The target, the tRNA threonylcarbamoyladenosine biosynthesis protein TsaE from PVC group bacteria (possibly one domain of it), has this sequence: MKTRIVRTGSPAETRQIARRLAQRLGAGAVVALYGPLGAGKTEFVRGAARGLDVREVVRSPGYTLINEYRGRVPVFHVDFYRIGSESEMATLGVEEYLECGGVLFIEWAERGEGILPESAIRIRFFPGEHENERVLEIEPDPWAEGE
The starting binder, a minibinder of 94 residues, has this one: SEEKEALKKGIEQIEKAAKELFALDDEEKLQEISTYFEYAIEDVIEENIEIFSSATLKILLRGGDKFAAGFPTFAAFEKAALELIEELKKHLAQ

TsaE is an ATPase that helps bacteria make a modified base found in many tRNAs. The site considered here combines a helical stretch, from Pro11 to Gln23 of the target, with Arg46 and Arg50 from another helix and a loop running from Arg55 to Val58. It is rich in arginine, with small nonpolar patches at Pro11, Ala12 and Val57.

The starting binder meets this surface with two helices. On helix 2, Glu38, Glu42, Asp43 and Glu46 form salt bridges with target arginines, while Thr35 and Tyr39 reach toward the loop. On helix 3, Leu61 lies against the target's Ala12 and Glu13, and Asp65 sits by Pro11, Ala12 and Arg15. Nothing here is measured: the structures are modelled, and each change in binding reflects how a structure prediction model rates the interface of that variant.

Does the Tyr39→Asn, Ile45→Ala double mutant, built on the starting design, weaken or strengthen the association of the binder with the target?

Result: It weakens it, by a large predicted margin. Both residues are on helix 2. Tyr39 lies over the target's Arg50, and its side chain hydrogen-bonds to the backbone of Glu56; Ile45 only grazes Gln16. In the mutant, neither new residue is placed with confidence. Asparagine lacks the aromatic ring that covers Arg50, which may matter, but the two mutations come together and their effects can't be separated. The starting design remains the running best.

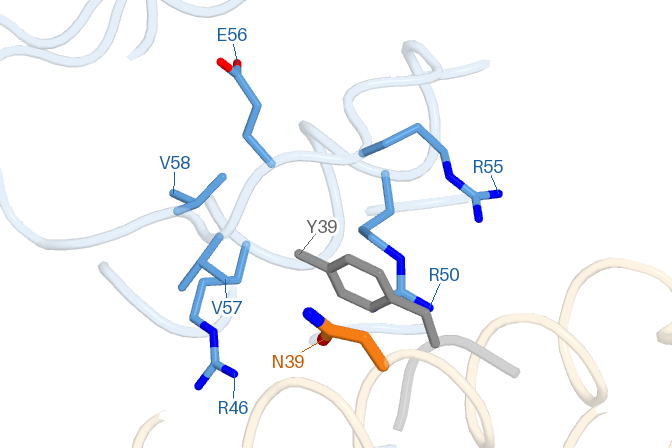
Close-up of Tyr39→Asn, with the old side chain in gray, the new one in orange, and the target's Arg46, Arg50, Arg55, Glu56, Val57 and Val58 in blue. The close-ups each come from a single predicted structure, whose polar contacts are dashed; the discussion ignores those that don't recur across predictions.

Is binding to the target enhanced by the Glu38→Asp variant?

Result: No, it is predicted to be greatly diminished. Glu38, on helix 2, forms salt bridges with Arg15 and Arg46 of the target. Aspartate has the same charge on a shorter side chain, yet the model finds no placement it trusts. A plausible reading is that the shorter acid can't serve both arginines. The mutation is dropped.

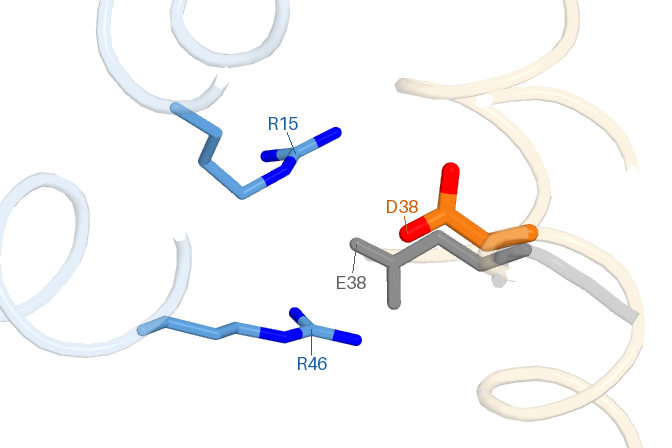
Close-up of Glu38→Asp, with the target's Arg15 and Arg46.

In a hypothetical where the running best acquires Ile49→Phe and Gly64→Ala together, which direction would binding move?

Result: Upward, according to the prediction, and plainly so. Position 49 is on helix 2, where isoleucine and phenylalanine alike make only slight contact with the target's Arg20. Position 64 is on helix 3, where the glycine's backbone hydrogen-bonds to Arg15; alanine gives that up for light contact with Ala12 and Arg15. These contacts don't explain the gain. Alanine generally suits a helix better than glycine, which may contribute, but the pair was not split. Both mutations are carried forward.

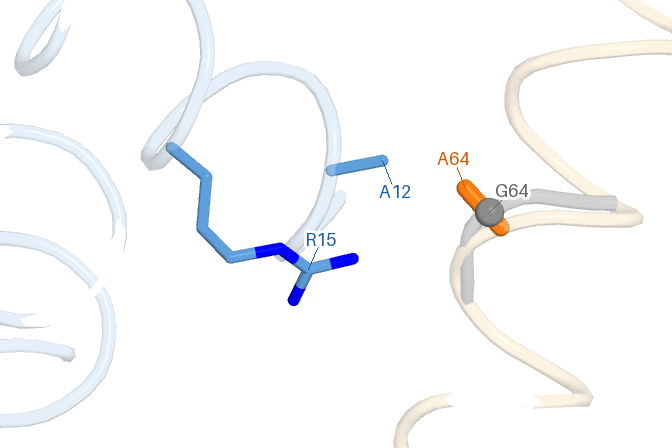
Close-up of Gly64→Ala, with the target's Ala12 and Arg15.

Does binding survive Glu42→Lys intact?

Result: No, it weakens severely in the prediction. Glu42, on helix 2, forms a salt bridge with the target's Arg15. Lysine reverses the charge, and the modelled interface loses its confident placement. Putting a positive side chain beside an arginine likely replaces attraction with repulsion. The running best keeps Glu42.

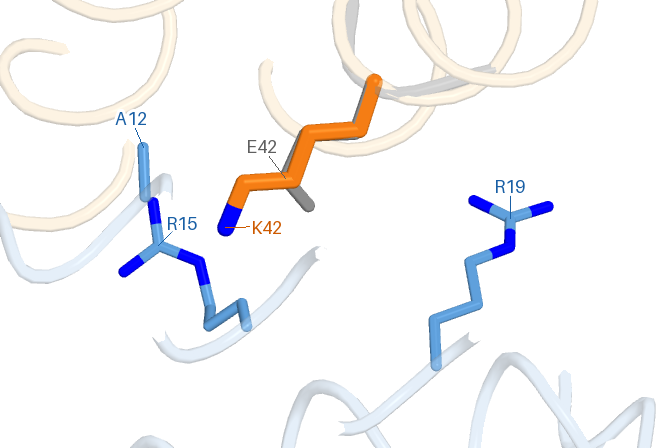
Close-up of Glu42→Lys, laid onto the earlier design's pose, with the target's Ala12, Arg15 and Arg19.

Can Glu46→Phe be regarded as beneficial for engagement of the target?

Result: Yes, it is predicted to be beneficial, by a clear step. Glu46, on helix 2, lies against Arg19, forms a salt bridge with Arg20 and hydrogen-bonds to Gln23, all on the target. Phenylalanine gives up the charge and the hydrogen bond but lies against all three residues. Elsewhere, the backbone of the binder's Glu42 gains a hydrogen bond to Gln16. A broad aromatic ring can sit well against arginine side chains, which may more than repay the lost salt bridge. Phe46 joins Phe49 and Ala64 in the running best.

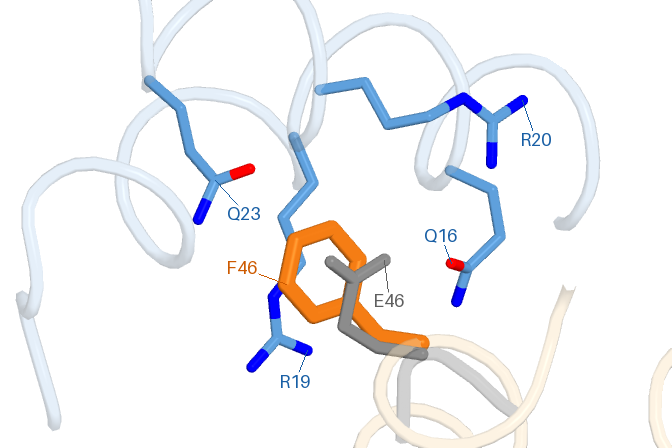
Close-up of Glu46→Phe, with the target's Gln16, Arg19, Arg20 and Gln23.

Would you kindly tell me whether the Asp65→Ser variant is a gain or a loss for binding, in your view?

Result: Seemingly a loss, and a large one as predicted. Asp65, on helix 3, is busy: it forms a salt bridge with the target's Arg15, hydrogen-bonds to Ser10 and to the backbone of Ala12, and rests against Pro11 and Ala12. Serine is small and polar but uncharged, and the model can't place the mutant confidently. Losing the negative charge opposite Arg15 is the likeliest reason. Asp65 stays.

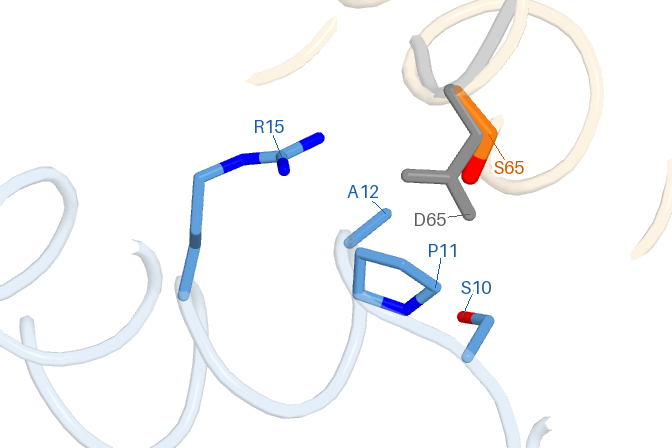
Close-up of Asp65→Ser, with the target's Ser10, Pro11, Ala12 and Arg15.

Does the Glu38→Trp, Asp65→Leu double mutant weaken or strengthen the association of the binder with the target?

Result: It weakens it, again by a large predicted margin. In the running best, Glu38 on helix 2 bridges to the target's Arg15 and Arg46, while Asp65 on helix 3 pairs with Arg15 and hydrogen-bonds near the start of the target's helix. The mutations put uncharged, nonpolar side chains at both places, and no trustworthy placement results. Removing two acids from an arginine-rich surface probably costs a good deal, though this mutant can't say how much each contributes. Neither mutation is kept.

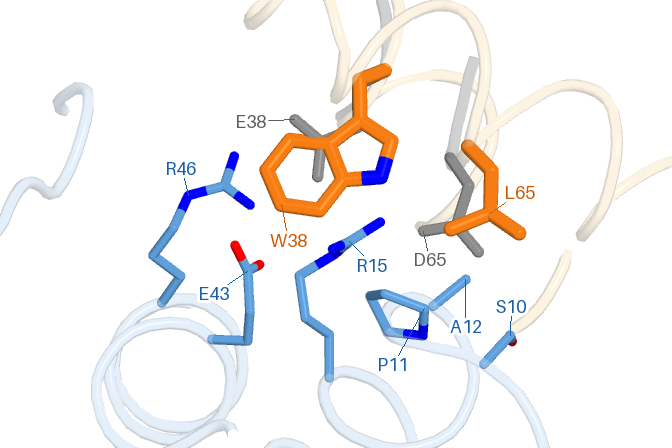
Close-up of Asp65→Leu and Glu38→Trp, laid onto the earlier design's pose, with the target's Ser10, Pro11, Ala12, Arg15, Glu43 and Arg46.

Is binding to the target enhanced by the Glu42→Gln, Asp65→Val variant?

Result: No, it is predicted to be far weaker. Glu42, on helix 2, has a salt bridge with the target's Arg15 and a backbone hydrogen bond to Gln16; Asp65, on helix 3, also pairs with Arg15. Glutamine is close to glutamate in size but neutral, and valine is nonpolar, so both charges facing Arg15 vanish. That probably hurts, but the share owed to each mutation stays open. The running best is unchanged.

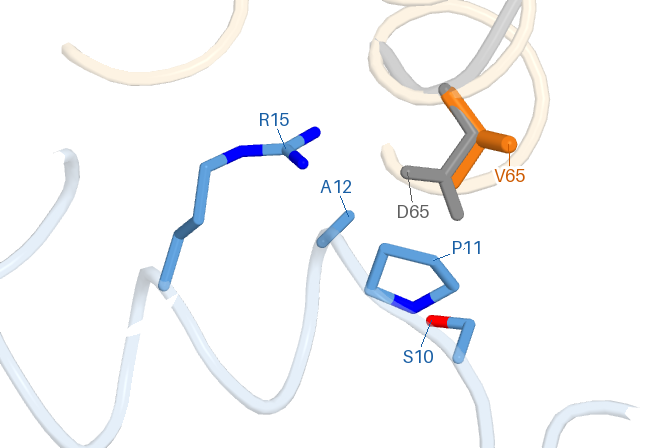
Close-up of Asp65→Val, laid onto the earlier design's pose, with the target's Ser10, Pro11, Ala12 and Arg15.

In a hypothetical where the running best acquires Phe49→Glu, which direction would binding move?

Result: Probably nowhere; the prediction stays flat. Phe49, on helix 2, lies against the target's Arg20, and glutamate forms a salt bridge with that same arginine. The backbone hydrogen bond from the binder's Glu42 to Gln16 disappears. One workable way of meeting an arginine seems to stand in for another. Phe49 is retained.

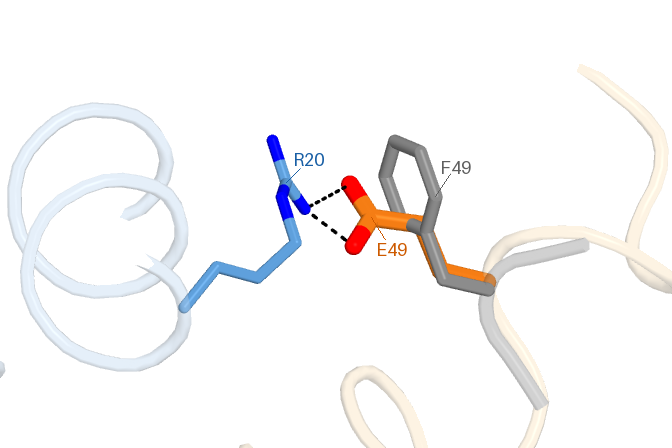
Close-up of Phe49→Glu, with the target's Arg20.

Does binding survive Glu32→Asn intact?

Result: Yes, intact, with no real change predicted. Glu32 is on helix 2, where it makes only slight contact with the target's Val57. Asparagine settles more fully against Val57 and adds a hydrogen bond to Arg59. The added contacts bring no predicted benefit, perhaps because the acid's negative charge is lost in exchange. Glu32 stays in the running best.

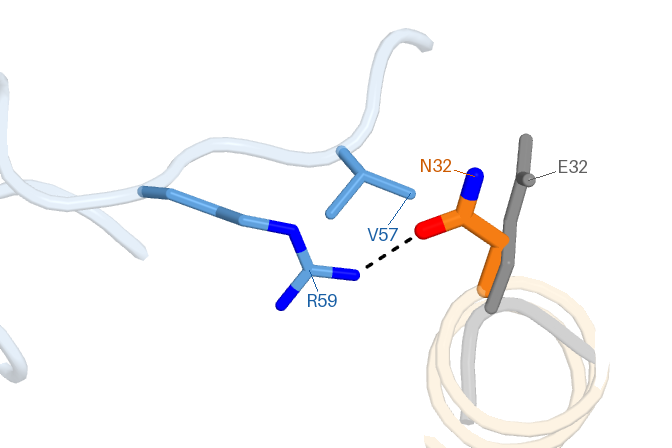
Close-up of Glu32→Asn, with the target's Val57 and Arg59.

Can Leu61→Met be regarded as beneficial for engagement of the target?

Result: No, it is predicted to be inconsequential. Leu61, on helix 3, lies against Ala12 and Glu13 of the target, and methionine does the same. The two side chains are both nonpolar and similar in size, so an even result is unsurprising. Leucine is kept.

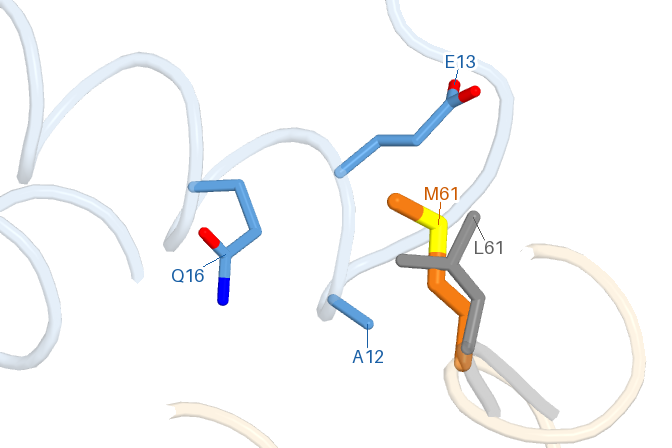
Close-up of Leu61→Met, with the target's Ala12, Glu13 and Gln16.

Would you kindly tell me whether the Ala64→Gln variant is a gain or a loss for binding, in your view?

Result: Seemingly a loss, and a large one by prediction. Ala64, on helix 3, lightly touches the target's Ala12 and Arg15. Glutamine makes fuller contact with Ala12, but across the interface the binder's Glu42 gives up its salt bridge with Arg15 and pairs with Arg19 and Arg50 instead. The longer side chain may crowd this spot and shift the surrounding contacts. More contact at one residue does not guarantee a better interface. Ala64 remains.

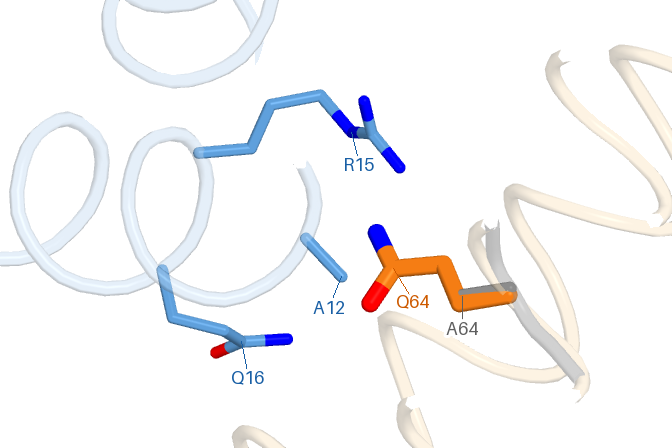
Close-up of Ala64→Gln, with the target's Ala12, Arg15 and Gln16.

Does the Glu42→Asp, Phe49→Asp double mutant weaken or strengthen the association of the binder with the target?

Result: It does neither, as far as the prediction shows. Both positions are on helix 2. Asp42 keeps the salt bridge with the target's Arg15 and the backbone hydrogen bond to Gln16, though it no longer rests against Arg15; the binder's Glu38 now does. Asp49 replaces the ring's contact with Arg20 by a salt bridge, and the backbone of Phe46 gains a hydrogen bond to Arg20. Retaining negative charge at 42 may explain why little changes. Neither mutation is adopted.

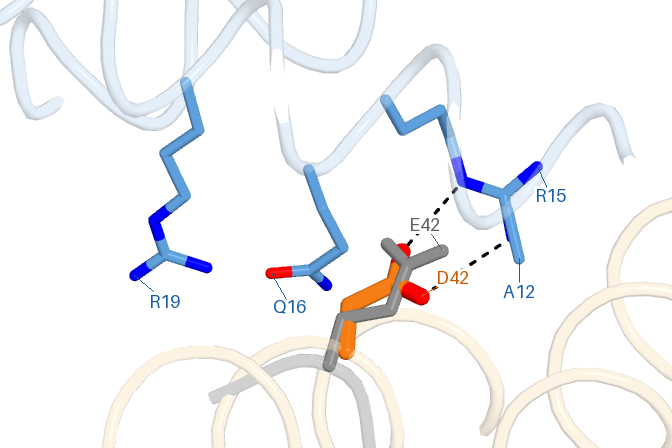
Close-up of Glu42→Asp in the double mutant, with the target's Ala12, Arg15, Gln16 and Arg19.

Is binding to the target enhanced by the Glu42→Asp variant, with Phe49 left in place?

Result: No, it is predicted to be essentially unaltered. On its own, Asp42 again holds the salt bridge with the target's Arg15 and the backbone hydrogen bond to Gln16, and Glu38 again comes to rest against Arg15. At this helix 2 position the shorter acid appears to suffice, unlike at 38. The running best still carries glutamate.

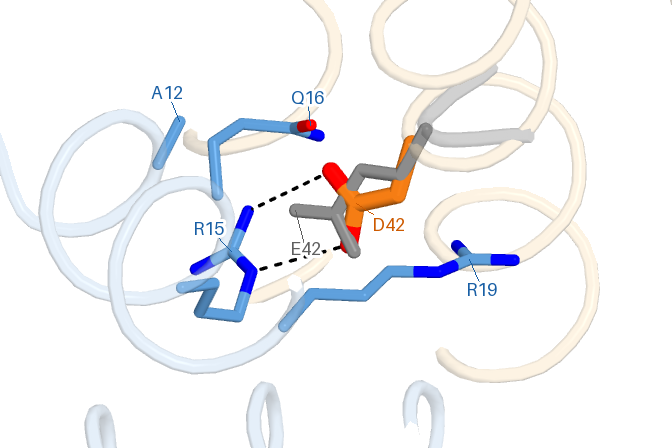
Close-up of Glu42→Asp as a single mutation, with the target's Ala12, Arg15, Gln16 and Arg19.

In a hypothetical where the running best acquires Ala68→Pro, which direction would binding move?

Result: Probably nowhere; the prediction is flat. Position 68 is on helix 3, and both alanine and proline make only slight contact with the target's Arg15 and Arg46. The binder's Tyr36 loses its contact with Val57. Proline often disrupts helices, so a penalty might be expected, and the contacts don't show why none appears. Ala68 stays.

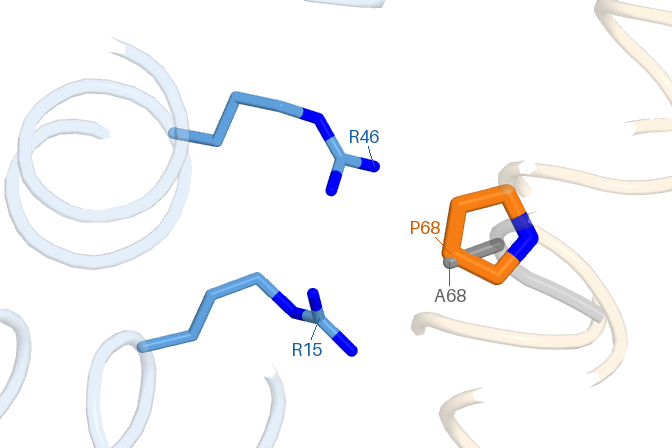
Close-up of Ala68→Pro, with the target's Arg15 and Arg46.

Does binding survive Phe49→Trp intact?

Result: Yes, intact, at about the same predicted level. On helix 2, phenylalanine lies against the target's Arg20, whereas the larger tryptophan lies against Gln16 instead. Both are aromatic, and the change of partner seems to cost nothing. Phe49 is kept.

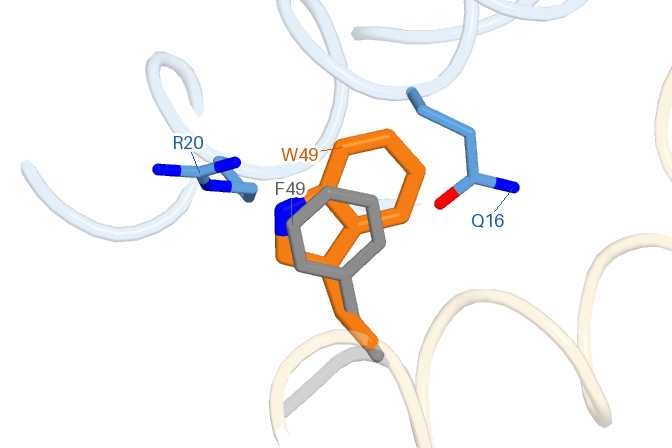
Close-up of Phe49→Trp, with the target's Gln16 and Arg20.

Can Phe49→Tyr be regarded as beneficial for engagement of the target?

Result: No, it is predicted to be inconsequential. Tyrosine keeps the aromatic ring at this helix 2 position, and keeps it against the target's Arg20. Its added hydroxyl makes no new contact in the model, which fits the even result. The running best holds on to phenylalanine.

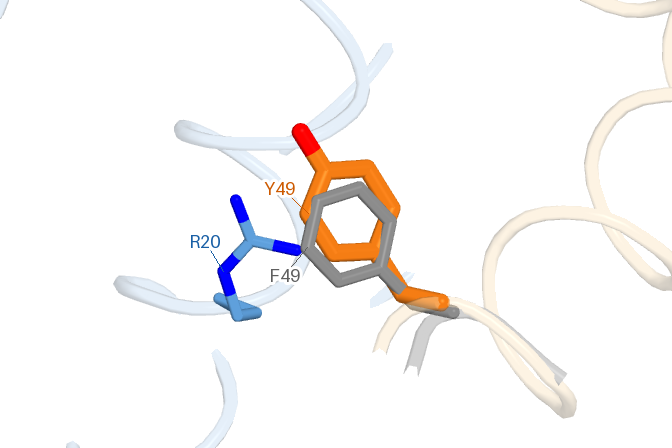
Close-up of Phe49→Tyr, with the target's Arg20.

The overall best design is therefore the starting binder with Ile49→Phe, Gly64→Ala and Glu46→Phe, and it is predicted to bind far better than the start. Its sequence is: SEEKEALKKGIEQIEKAAKELFALDDEEKLQEISTYFEYAIEDVIFENFEIFSSATLKILLRGADKFAAGFPTFAAFEKAALELIEELKKHLAQ

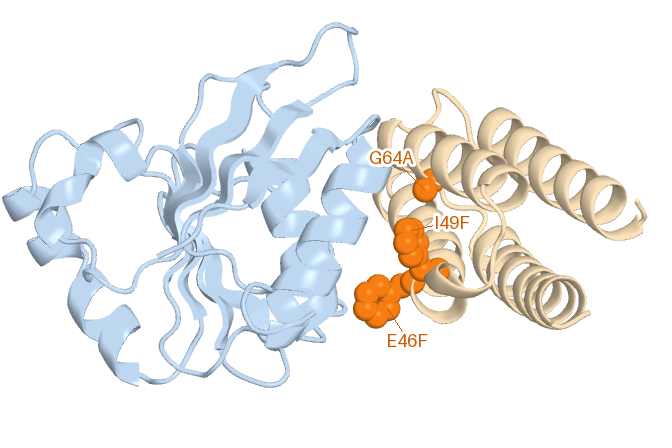
The whole final complex, with the target in pale blue, the binder in pale orange, and the side chains that differ from the start as orange spheres.

What does this target want from a binder? The predictions favor acids placed precisely against its arginines. Position 38 wants glutamate specifically, facing Arg15 and Arg46, since even aspartate is predicted to fail there. Position 42 accepts glutamate or aspartate opposite Arg15 but not lysine; glutamine was seen only alongside a change at 65, so it stays unresolved. Position 65 wants aspartate: serine alone is predicted to be very costly, and the poor results with leucine and valine agree, though each came with a second mutation. Asp43 pairs with Arg19 and Arg50 but was never varied.

Acids are not the answer everywhere. At 46, phenylalanine lying across Arg19, Arg20 and Gln23 is predicted to beat glutamate. Position 49 is forgiving: phenylalanine, tyrosine, tryptophan and glutamate come out about even, as does aspartate when paired with Asp42. On helix 3, position 61 wants a medium-sized nonpolar side chain, leucine or methionine, against Ala12 and Glu13. Position 64 is best kept small: alanine arrived in a favorable pair, whose credit can't be divided, while glutamine alone is predicted to do serious harm. Tyr39 is worth keeping for its contacts with Arg50 and Glu56, although its one test was shared with Ile45. Positions 32 and 68 tolerated the changes tried.

What to avoid, then, is positive charge at 42, loss of the acid at 65, a shortened acid at 38 and a long side chain at 64.